# Mutational analysis of a minibinder against a DUF1579 domain-containing protein

The target was a DUF1579 domain-containing protein from an Acidobacteriota bacterium. Its binding site lay mainly on β-strands, where exposed aromatic and aliphatic side chains were interspersed with charged ones.

Target sequence: MMLILPTIMRRLFFTFAVCFGSLSASGQSAKQLAAVLGSWEGESKCMVADSPCHDEQVLYQITTDRKDPDHLNLDEYKIVDGSPDFMGTLECRYHAKQSALSCTGNTSRQDDWELHVFGESMSGTLKIEGGKLYRRIALHKAKDK

Starting 63-residue minibinder: LLEEVREFFDAIKSGAITDNREIRQRILRFLEEARAEGDDDALKLLFQILGYFADRNPFFGDA

Computed backbone of the complex, before any changes:
């Protein structure tokens, strides 16, 4: 009767563990991260006058560093005559509770990117110089690539 | 790869390469290669290059 003791332990543990959904929360976070990775397309609207900043069509490609899964890279492209033109890479941190990316860019300008993910939509802002709104971002998830 | 990235950085600093589009395209290709190989030292240096170039070109990384 080698199963009597483990079965009793498992029944009692299973009974009390049913009230805890912590395993479901961990699976939710992994699914949220997987949904962020990949390609995002849309608009980056310039919110300032009298600057070289202009409204752009953009492609963001989001990848992860395998050694630090909370650290994401965001490769930025402007669409110029229908073709992506690489503009640089942002270092981002993913915040699963907020479904958000916080990214840094130009340090002398104090670039502060904040992007929020909702389903297949992503939106947010670039603020500079400690809080000046510079860009508004509105994207949708691209299917392949 | 790290050695090639060092030579590239030296070329940027010395002014042997000045074309912004060429610099961006080479950074992208090095990033892709370093990511595929898992070369953390090359990635670290590439982010230093990104910072160096961005400080001198205010539209770099602005999209």
């Amino acid at each position: 009767m080698m199963l009597i003791l483990p079965t009793i332990m498992r029944r009692l543990f299973f009974t009390f563990a049913v009230c805890f959904g912590s395993l479901s929360a961990s699976g939710q976070s992994a699914k949220q991260l997987a949904a962020v990775l990949g390609s995002w397309e849309g608009e980056s609207k310039c919110m300032v006058a009298d600057s070289p900043c202009h409204d752009e069509q953009v492609l963001y490609q989001i990848t992860t560093d395998r050694k630090d899964p909370d650290h994401l890279n965001l490769d930025e492209y402007k669409i110029v005559d229908g073709s992506p033109d690489f503009m640089g890479t942002l270092e981002c941190r993913y915040h699963a509770k907020q479904s958000a990316l916080s990214c840094t860019g130009n340090t002398s300008r104090q670039d502060d990117w904040e992007l929020h993910v909702f389903g297949e939509s992503m939106s947010g802002t670039l603020k500079i110089e400690g809080g000046k709104l510079y860009r508004r971002i509105a994207l949708h998830k691209a299917k392949d690539k | 790869l790290l050695e090639e990235v060092r030579e590239f950085f030296d070329a940027i600093k010395s002014g042997a390469i000045t074309d912004n589009r060429e610099i961006r395209q080479r950074i992208l290709r090095f990033l892709e290669e370093a990511r595929a190989e898992g070369d953390d030292d090359a990635l670290k240096l590439l982010f230093q290059i990104l910072g160096y170039f961005a400080d001198r070109n205010p539209f770099f990384g602005d999209a």

All structures and binding effects described here were predicted computationally, and none is an experimental finding.

In the starting complex, the binder's second helix placed R24, I27 and L28 around target F86, while its R24 and R35 formed salt bridges with target D85 and D75, respectively. From the third helix, D40 paired with target K67 and F47 lay against target T89 and E91. The binder's C-terminal loop ran past target M87, with D62 reaching target R109 and R135. At each step, a script mutated the best design so far, termed the incumbent. Mutations always refer to the binder.

## Step 1: R35N/D62V

For R35N/D62V, the predicted binding verdict was strongly unfavorable. R35 had paired with target D75, and D62 had bridged target R109 and R135 while hydrogen-bonding to Y134. Neutral replacements could not preserve these salt bridges, but the variant could not be placed reliably, and neither mutation could be blamed alone. The starting design was retained.

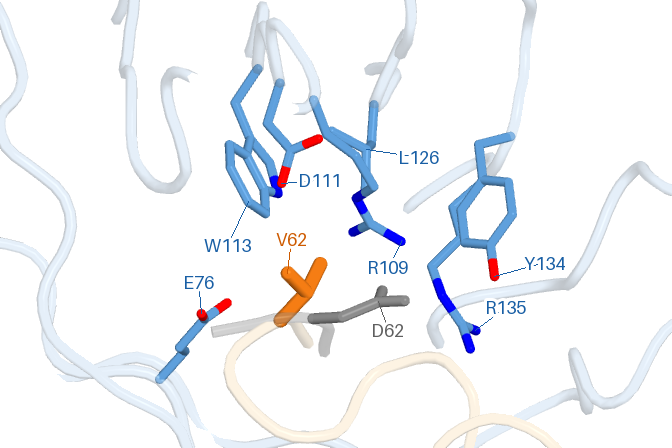
D62V is shown near target R109, Y134 and R135, with the old side chain gray, the new one orange and target residues blue. The close-ups each come from a single predicted structure, whose polar contacts are dashed; the discussion ignores those that don't recur across predictions.

## Step 2: I27M/F47N/A54Y

With I27M/F47N/A54Y, the modelled complex seemed more tightly bound, and the variant became the incumbent. In the third helix, A54 had only grazed target N106, whereas the larger tyrosine rested against G105 and N106. N47 exchanged the phenylalanine's packing for a hydrogen bond to target E91, and M27 kept only marginal contact with target F86.

Elsewhere, binder L31 gained contact with target F86 and the backbone of binder P58 bonded to target N106 and R109, although binder G61 lost its backbone bond to target M87. The tyrosine's reach plausibly helped, but its contribution was not isolated.

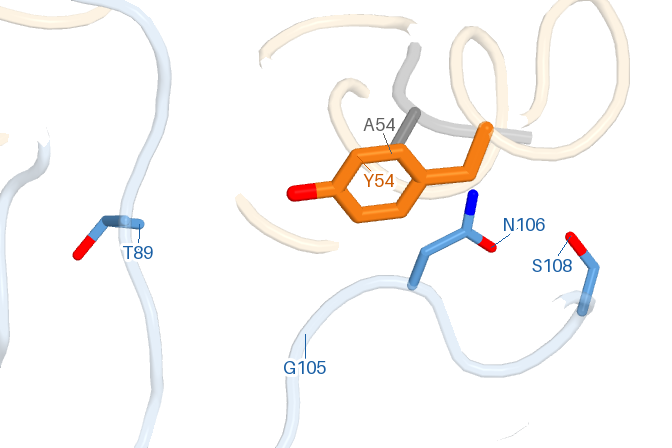
A54Y is shown with target T89, G105, N106 and S108.

## Step 3: L31W/D62I

The model indicated that L31W/D62I greatly weakened the interface, and both mutations were discarded. L31, in the second helix, had fitted against target F86 and T89, where tryptophan may have been too bulky. Isoleucine removed the charge through which D62 engaged target R109 and R135. No dependable bound arrangement emerged to distinguish these explanations.

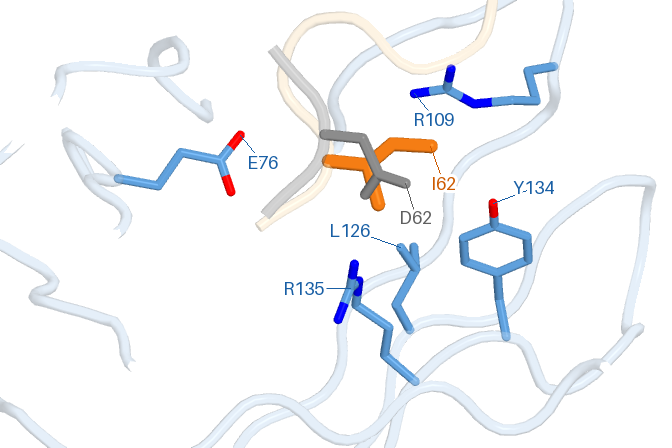
D62I is shown beside target E76, R109, L126, Y134 and R135.

## Step 4: L28A/R35Y

The L28A/R35Y variant was predicted to be a far worse binder than the incumbent and was dropped. L28 had covered target Y77 and F86, while R35 had supplemented its D75 salt bridge with contacts to target R66, N73 and T89. The variant's placement was uncertain, but alanine presumably offered too little hydrophobic surface, and tyrosine could not supply the positive charge.

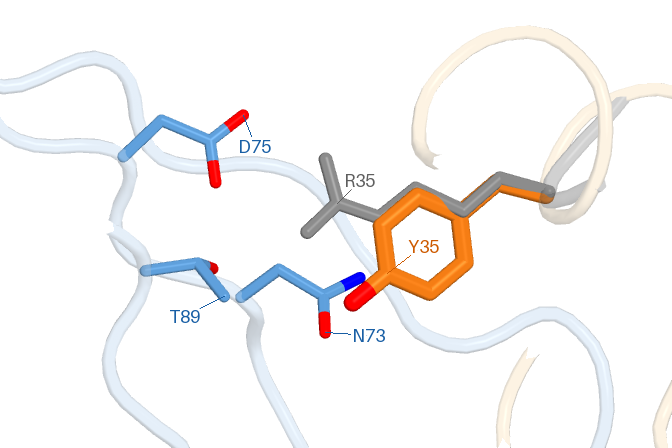
R35Y is shown near target N73, D75 and T89, with the variant superimposed on the earlier pose.

## Step 5: L50S/D62L

The computed verdict on L50S/D62L was favorable, and both mutations were carried forward. L62 gave up the aspartate's salt bridges, instead packing against target D111, L126 and Y134 and making a backbone hydrogen bond to R135. Despite its charged residues, this region evidently accommodated a hydrophobic side chain, probably because L126 and Y134 offered nonpolar surface.

In the third helix, L50 had scarcely reached target T89, and serine made no persistent contact. Binder Y54 shifted from target N106 toward M87 and G88, binder D55 bonded to the backbone of target S108, and binder P58 lost its backbone bonds. The new leucine packing was a plausible source of the gain, although L50S may have contributed.

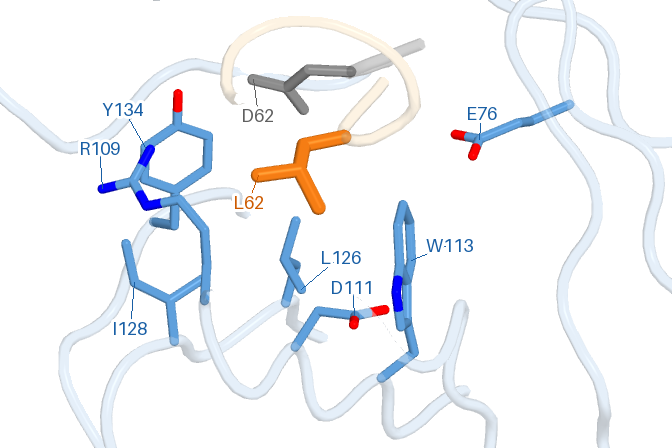
D62L is shown among target R109, D111, W113, L126 and Y134.

## Step 6: L28V/R35K/F60K

With L28V/R35K/F60K, the predicted complex seemed much more loosely bound, and the incumbent stood. V28 only skimmed target P84, D85 and F86, losing the leucine's packing against Y77 and F86. K35 kept the salt bridge to target D75 but lacked arginine's contacts with N73 and T89. Binder position 60 made only glancing contacts before and after.

The binder also shifted, and its R24 lost hold of target F86 and M87. Preserving hydrophobicity at position 28 and charge at position 35 thus appeared insufficient in this combination.

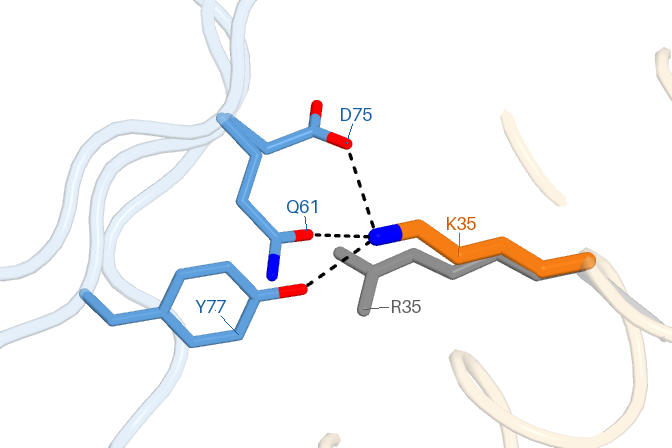
R35K is shown with target Q61, D75 and Y77, with the old binder superimposed on the new pose.

## Step 7: M27Q/E37D

According to the model, M27Q/E37D weakened the interface, so neither second-helix mutation was kept. Q27 lay more fully against target F86 than methionine had, while either acid at position 37 only brushed target R66. Further away, binder D40 came close to the like-charged target D65, binder L62 exchanged target Y134 for W113, and binder A63 lost target M87. These indirect changes may have outweighed a new hydrogen bond from binder Y54 to target E76.

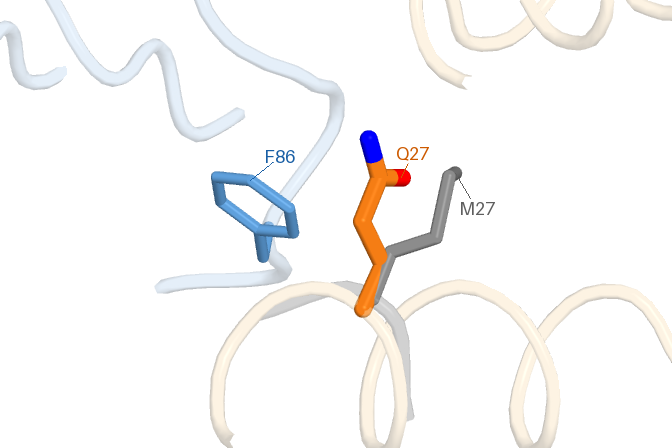
M27Q is shown beside target F86.

## Step 8: R24E/D40S

The R24E/D40S variant was expected to bind far less well than the incumbent and was rejected. R24 had paired with target D85, bonded to the F86 backbone and lain across F86 and M87. Glutamate would place a negative charge near D85, while serine would forfeit the salt bridge from D40 to target K67. Both explanations remained inferences, since no trustworthy pose was obtained.

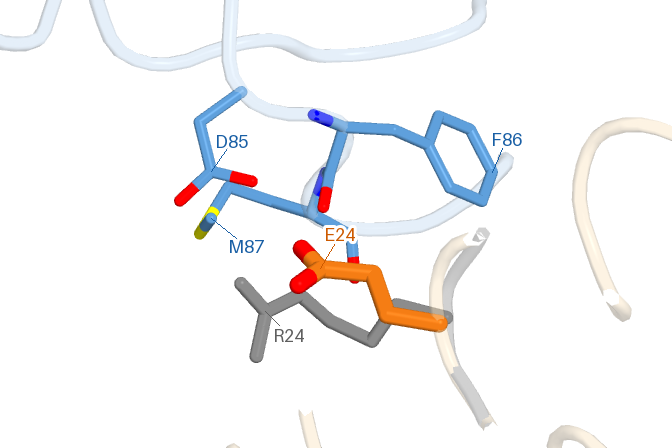
R24E is shown near target D85, F86 and M87, with the variant overlaid on the earlier pose.

## Step 9: L28N/Y54M/L62E

For L28N/Y54M/L62E, the modelled binding verdict was strongly unfavorable, leaving the incumbent unchanged. Polar residues replaced the leucines that had contacted target Y77 and F86 on one side and D111, L126 and Y134 on the other. Methionine also lacked the hydroxyl with which Y54 could bond to the backbone of target M87 and G88. The binder found no well-defined position, possibly through these combined losses.

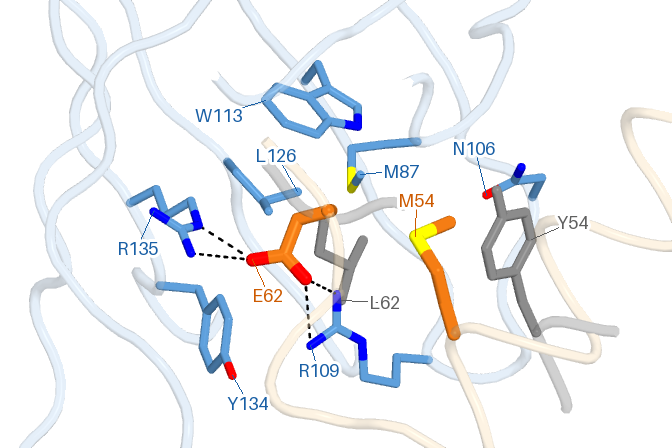
L62E and Y54M are shown with target M87, N106, R109, L126, Y134 and R135.

## Step 10: R24H/R35Y

With R24H/R35Y, the computed complex seemed far looser, and the variant was set aside. The arginines that had paired with target D85 and D75 both gave way to largely uncharged rings. The new contacts could not be assigned reliably, but the result was consistent with these acidic positions preferring long, cationic partners.

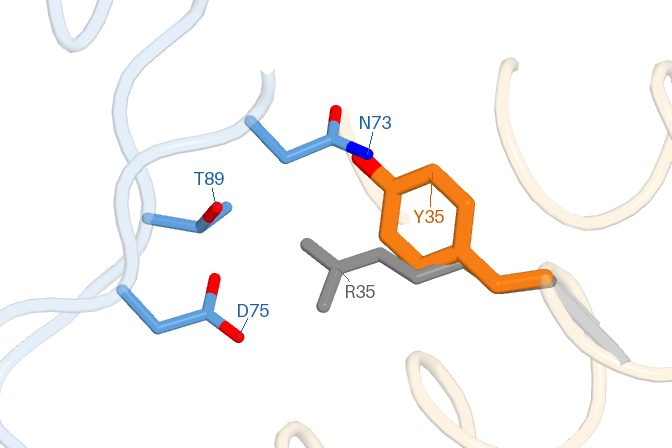
R35Y is shown beside target N73, D75 and T89, with the variant placed in the earlier pose.

## Step 11: L28N/L31F

The model suggested that L28N/L31F severely weakened the interface, and the pair was not retained. Together, the two leucines had covered target Y77, F86 and T89. Asparagine may have been too polar for this surface, or phenylalanine too large. Although every charged binder residue was preserved, no convincing complex emerged, suggesting that the salt bridges alone were insufficient.

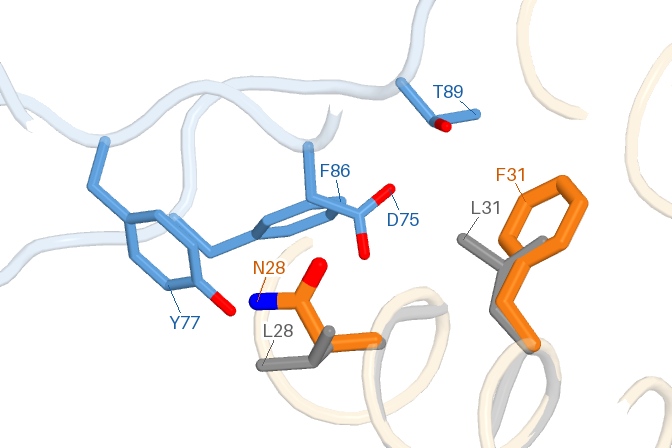
L28N and L31F are shown with target D75, Y77, F86 and T89, with the variant overlaid on the earlier pose.

## Step 12: L28H/A63E

The L28H/A63E variant was a far worse predicted binder than the incumbent and was discarded. H28 still contacted target Y77 and F86, so the more visible change lay at the C-terminus. A63 had nestled against target K78 and M87, with backbone hydrogen bonds to S44 and E76, whereas E63 made only a backbone bond to target R135. Binder Y54 also lost contacts with target M87 and G88. Glutamate may have been too large or too acidic to sit beside target E76, although a cost from the more polar histidine could not be excluded.

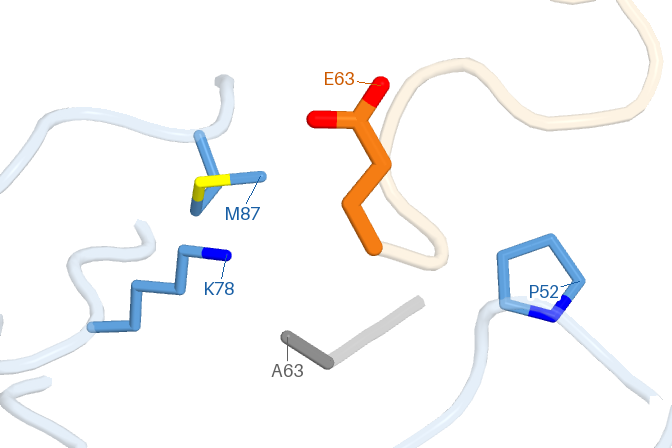
A63E is shown with target P52, K78 and M87, with the old binder overlaid on the new pose.

## Step 13: R35H/D40H

The predicted verdict on R35H/D40H was strongly unfavorable, and the incumbent remained. R35 and D40 had formed salt bridges of opposite polarity with target D75 and K67. Histidine, being mostly neutral, was unlikely to reproduce either, although the variant's binding geometry was too uncertain to inspect.

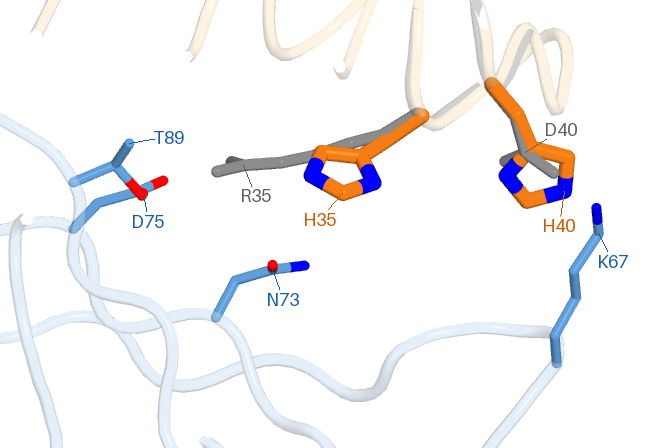
R35H and D40H are shown near target K67, N73, D75 and T89, with the variant superimposed on the earlier pose.

## Step 14: E32Q/N47L

With E32Q/N47L, the modelled complex seemed more tightly bound, and this variant became the incumbent. L47 replaced the asparagine's hydrogen bond to target E91 with packing against the same residue, plausibly using the glutamate's aliphatic portion. Position 32, in the second helix, had no lasting target contact in either form, although removing its charge could have acted indirectly.

In the binder's loop, P58 and F60 gained backbone bonds to target R109 and N106, respectively, while L62 lost target D111. Binder D55 also released target S108. The improvement could not be assigned to one mutation.

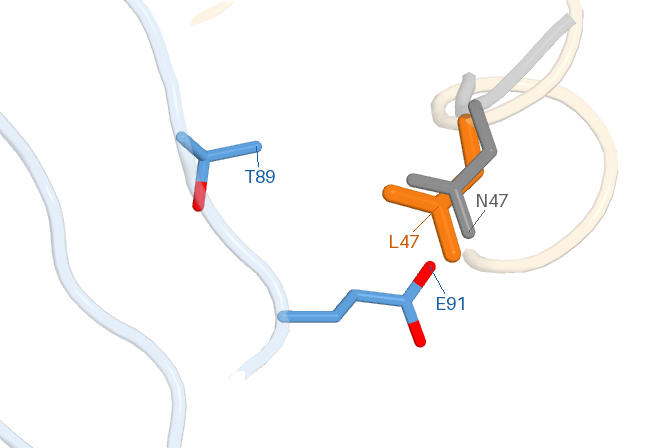
N47L is shown beside target T89 and E91.

## Step 15: S50Y/N57F/A63E

In the model, S50Y/N57F/A63E greatly weakened the interface and was rejected. Y50 gained packing against target G88 and G105, while loop position 57 remained without a stable partner. E63 again exchanged the alanine's contacts, here with target S44, Y60, E76, K78 and M87, for a backbone bond to R135. Binder P58 and F60 also lost their recently gained bonds. Disruption of the loop probably outweighed the added packing.

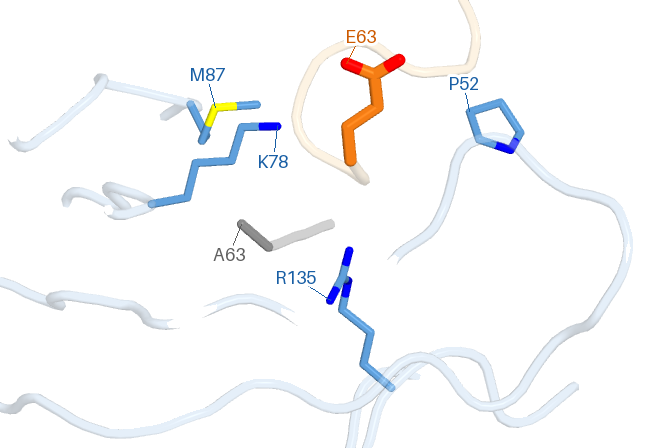
A63E is shown with target P52, K78, M87 and R135, with the old binder superimposed on the new pose.

## Step 16: Y54K/L62E/A63E

The Y54K/L62E/A63E variant was computed to be a far worse binder than the incumbent and was not adopted. In a shifted pose, K54 paired with target E76 and touched T107, replacing the tyrosine's packing against G105 and N106. E62 left target R109, L126, Y134 and R135 for target H54, and E63 had no sustained contact. An acid at position 62 therefore did not restore the original salt bridges in this background, and the new ion pair apparently could not compensate for the displaced terminus.

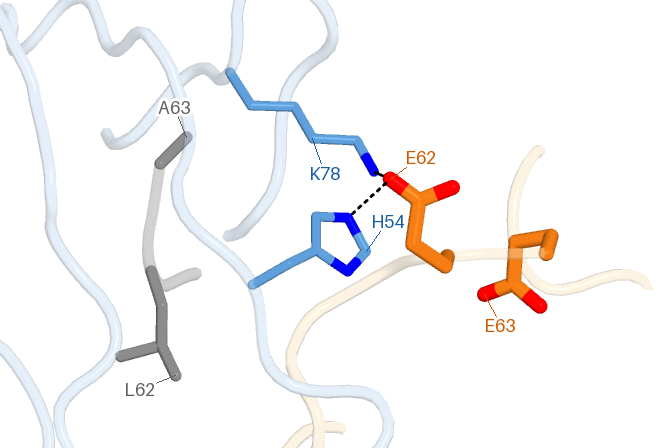
L62E and A63E are shown with target H54 and K78, with the old binder overlaid on the new pose.

## The resulting design: I27M/E32Q/F47L/L50S/A54Y/D62L

The best design was that of step 14. It was predicted to bind far better than the starting design, with a confidently modelled interface.

Final sequence: LLEEVREFFDAIKSGAITDNREIRQRMLRFLQEARAEGDDDALKLLLQISGYFYDRNPFFGLA

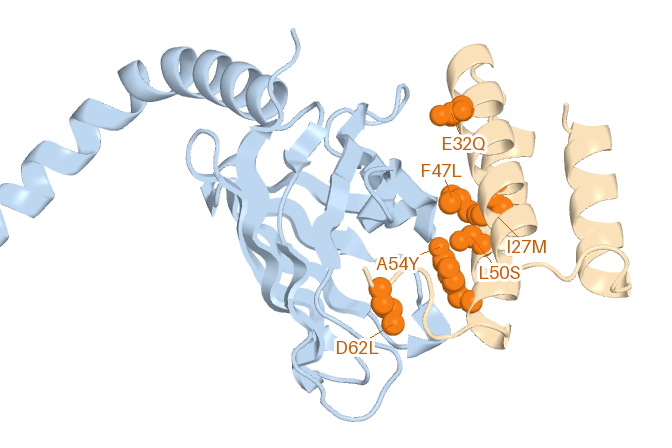
The final complex is shown with the target pale blue, the binder pale orange and side chains differing from the start as orange spheres.

## What the target favored

Because mutations were always combined, preferences at individual positions remained inferences. Along the binder's second helix, the predictions favored arginines at 24 and 35, facing target D85 and D75, with leucines at 28 and 31 covering target Y77, F86 and T89. In the third helix, they favored aspartate at 40 beside target K67, leucine at 47 against target E91 and tyrosine at 54 over target G105 and N106. In the loop, they favored leucine at 62 against target L126 and Y134, followed by a small terminal alanine whose backbone could reach target S44, Y60 and E76.

The predictions disfavored variants that replaced either arginine or D40, shortened L28 or made it polar, enlarged L31, or put glutamate at 62 or 63. Valine and isoleucine at 62 appeared only in poorly performing combinations, so the preference for leucine could not be extended to hydrophobic residues generally. Overall, the modelled target favored well-fitted nonpolar packing flanked by complementary charges, together with a terminal loop held by backbone hydrogen bonds.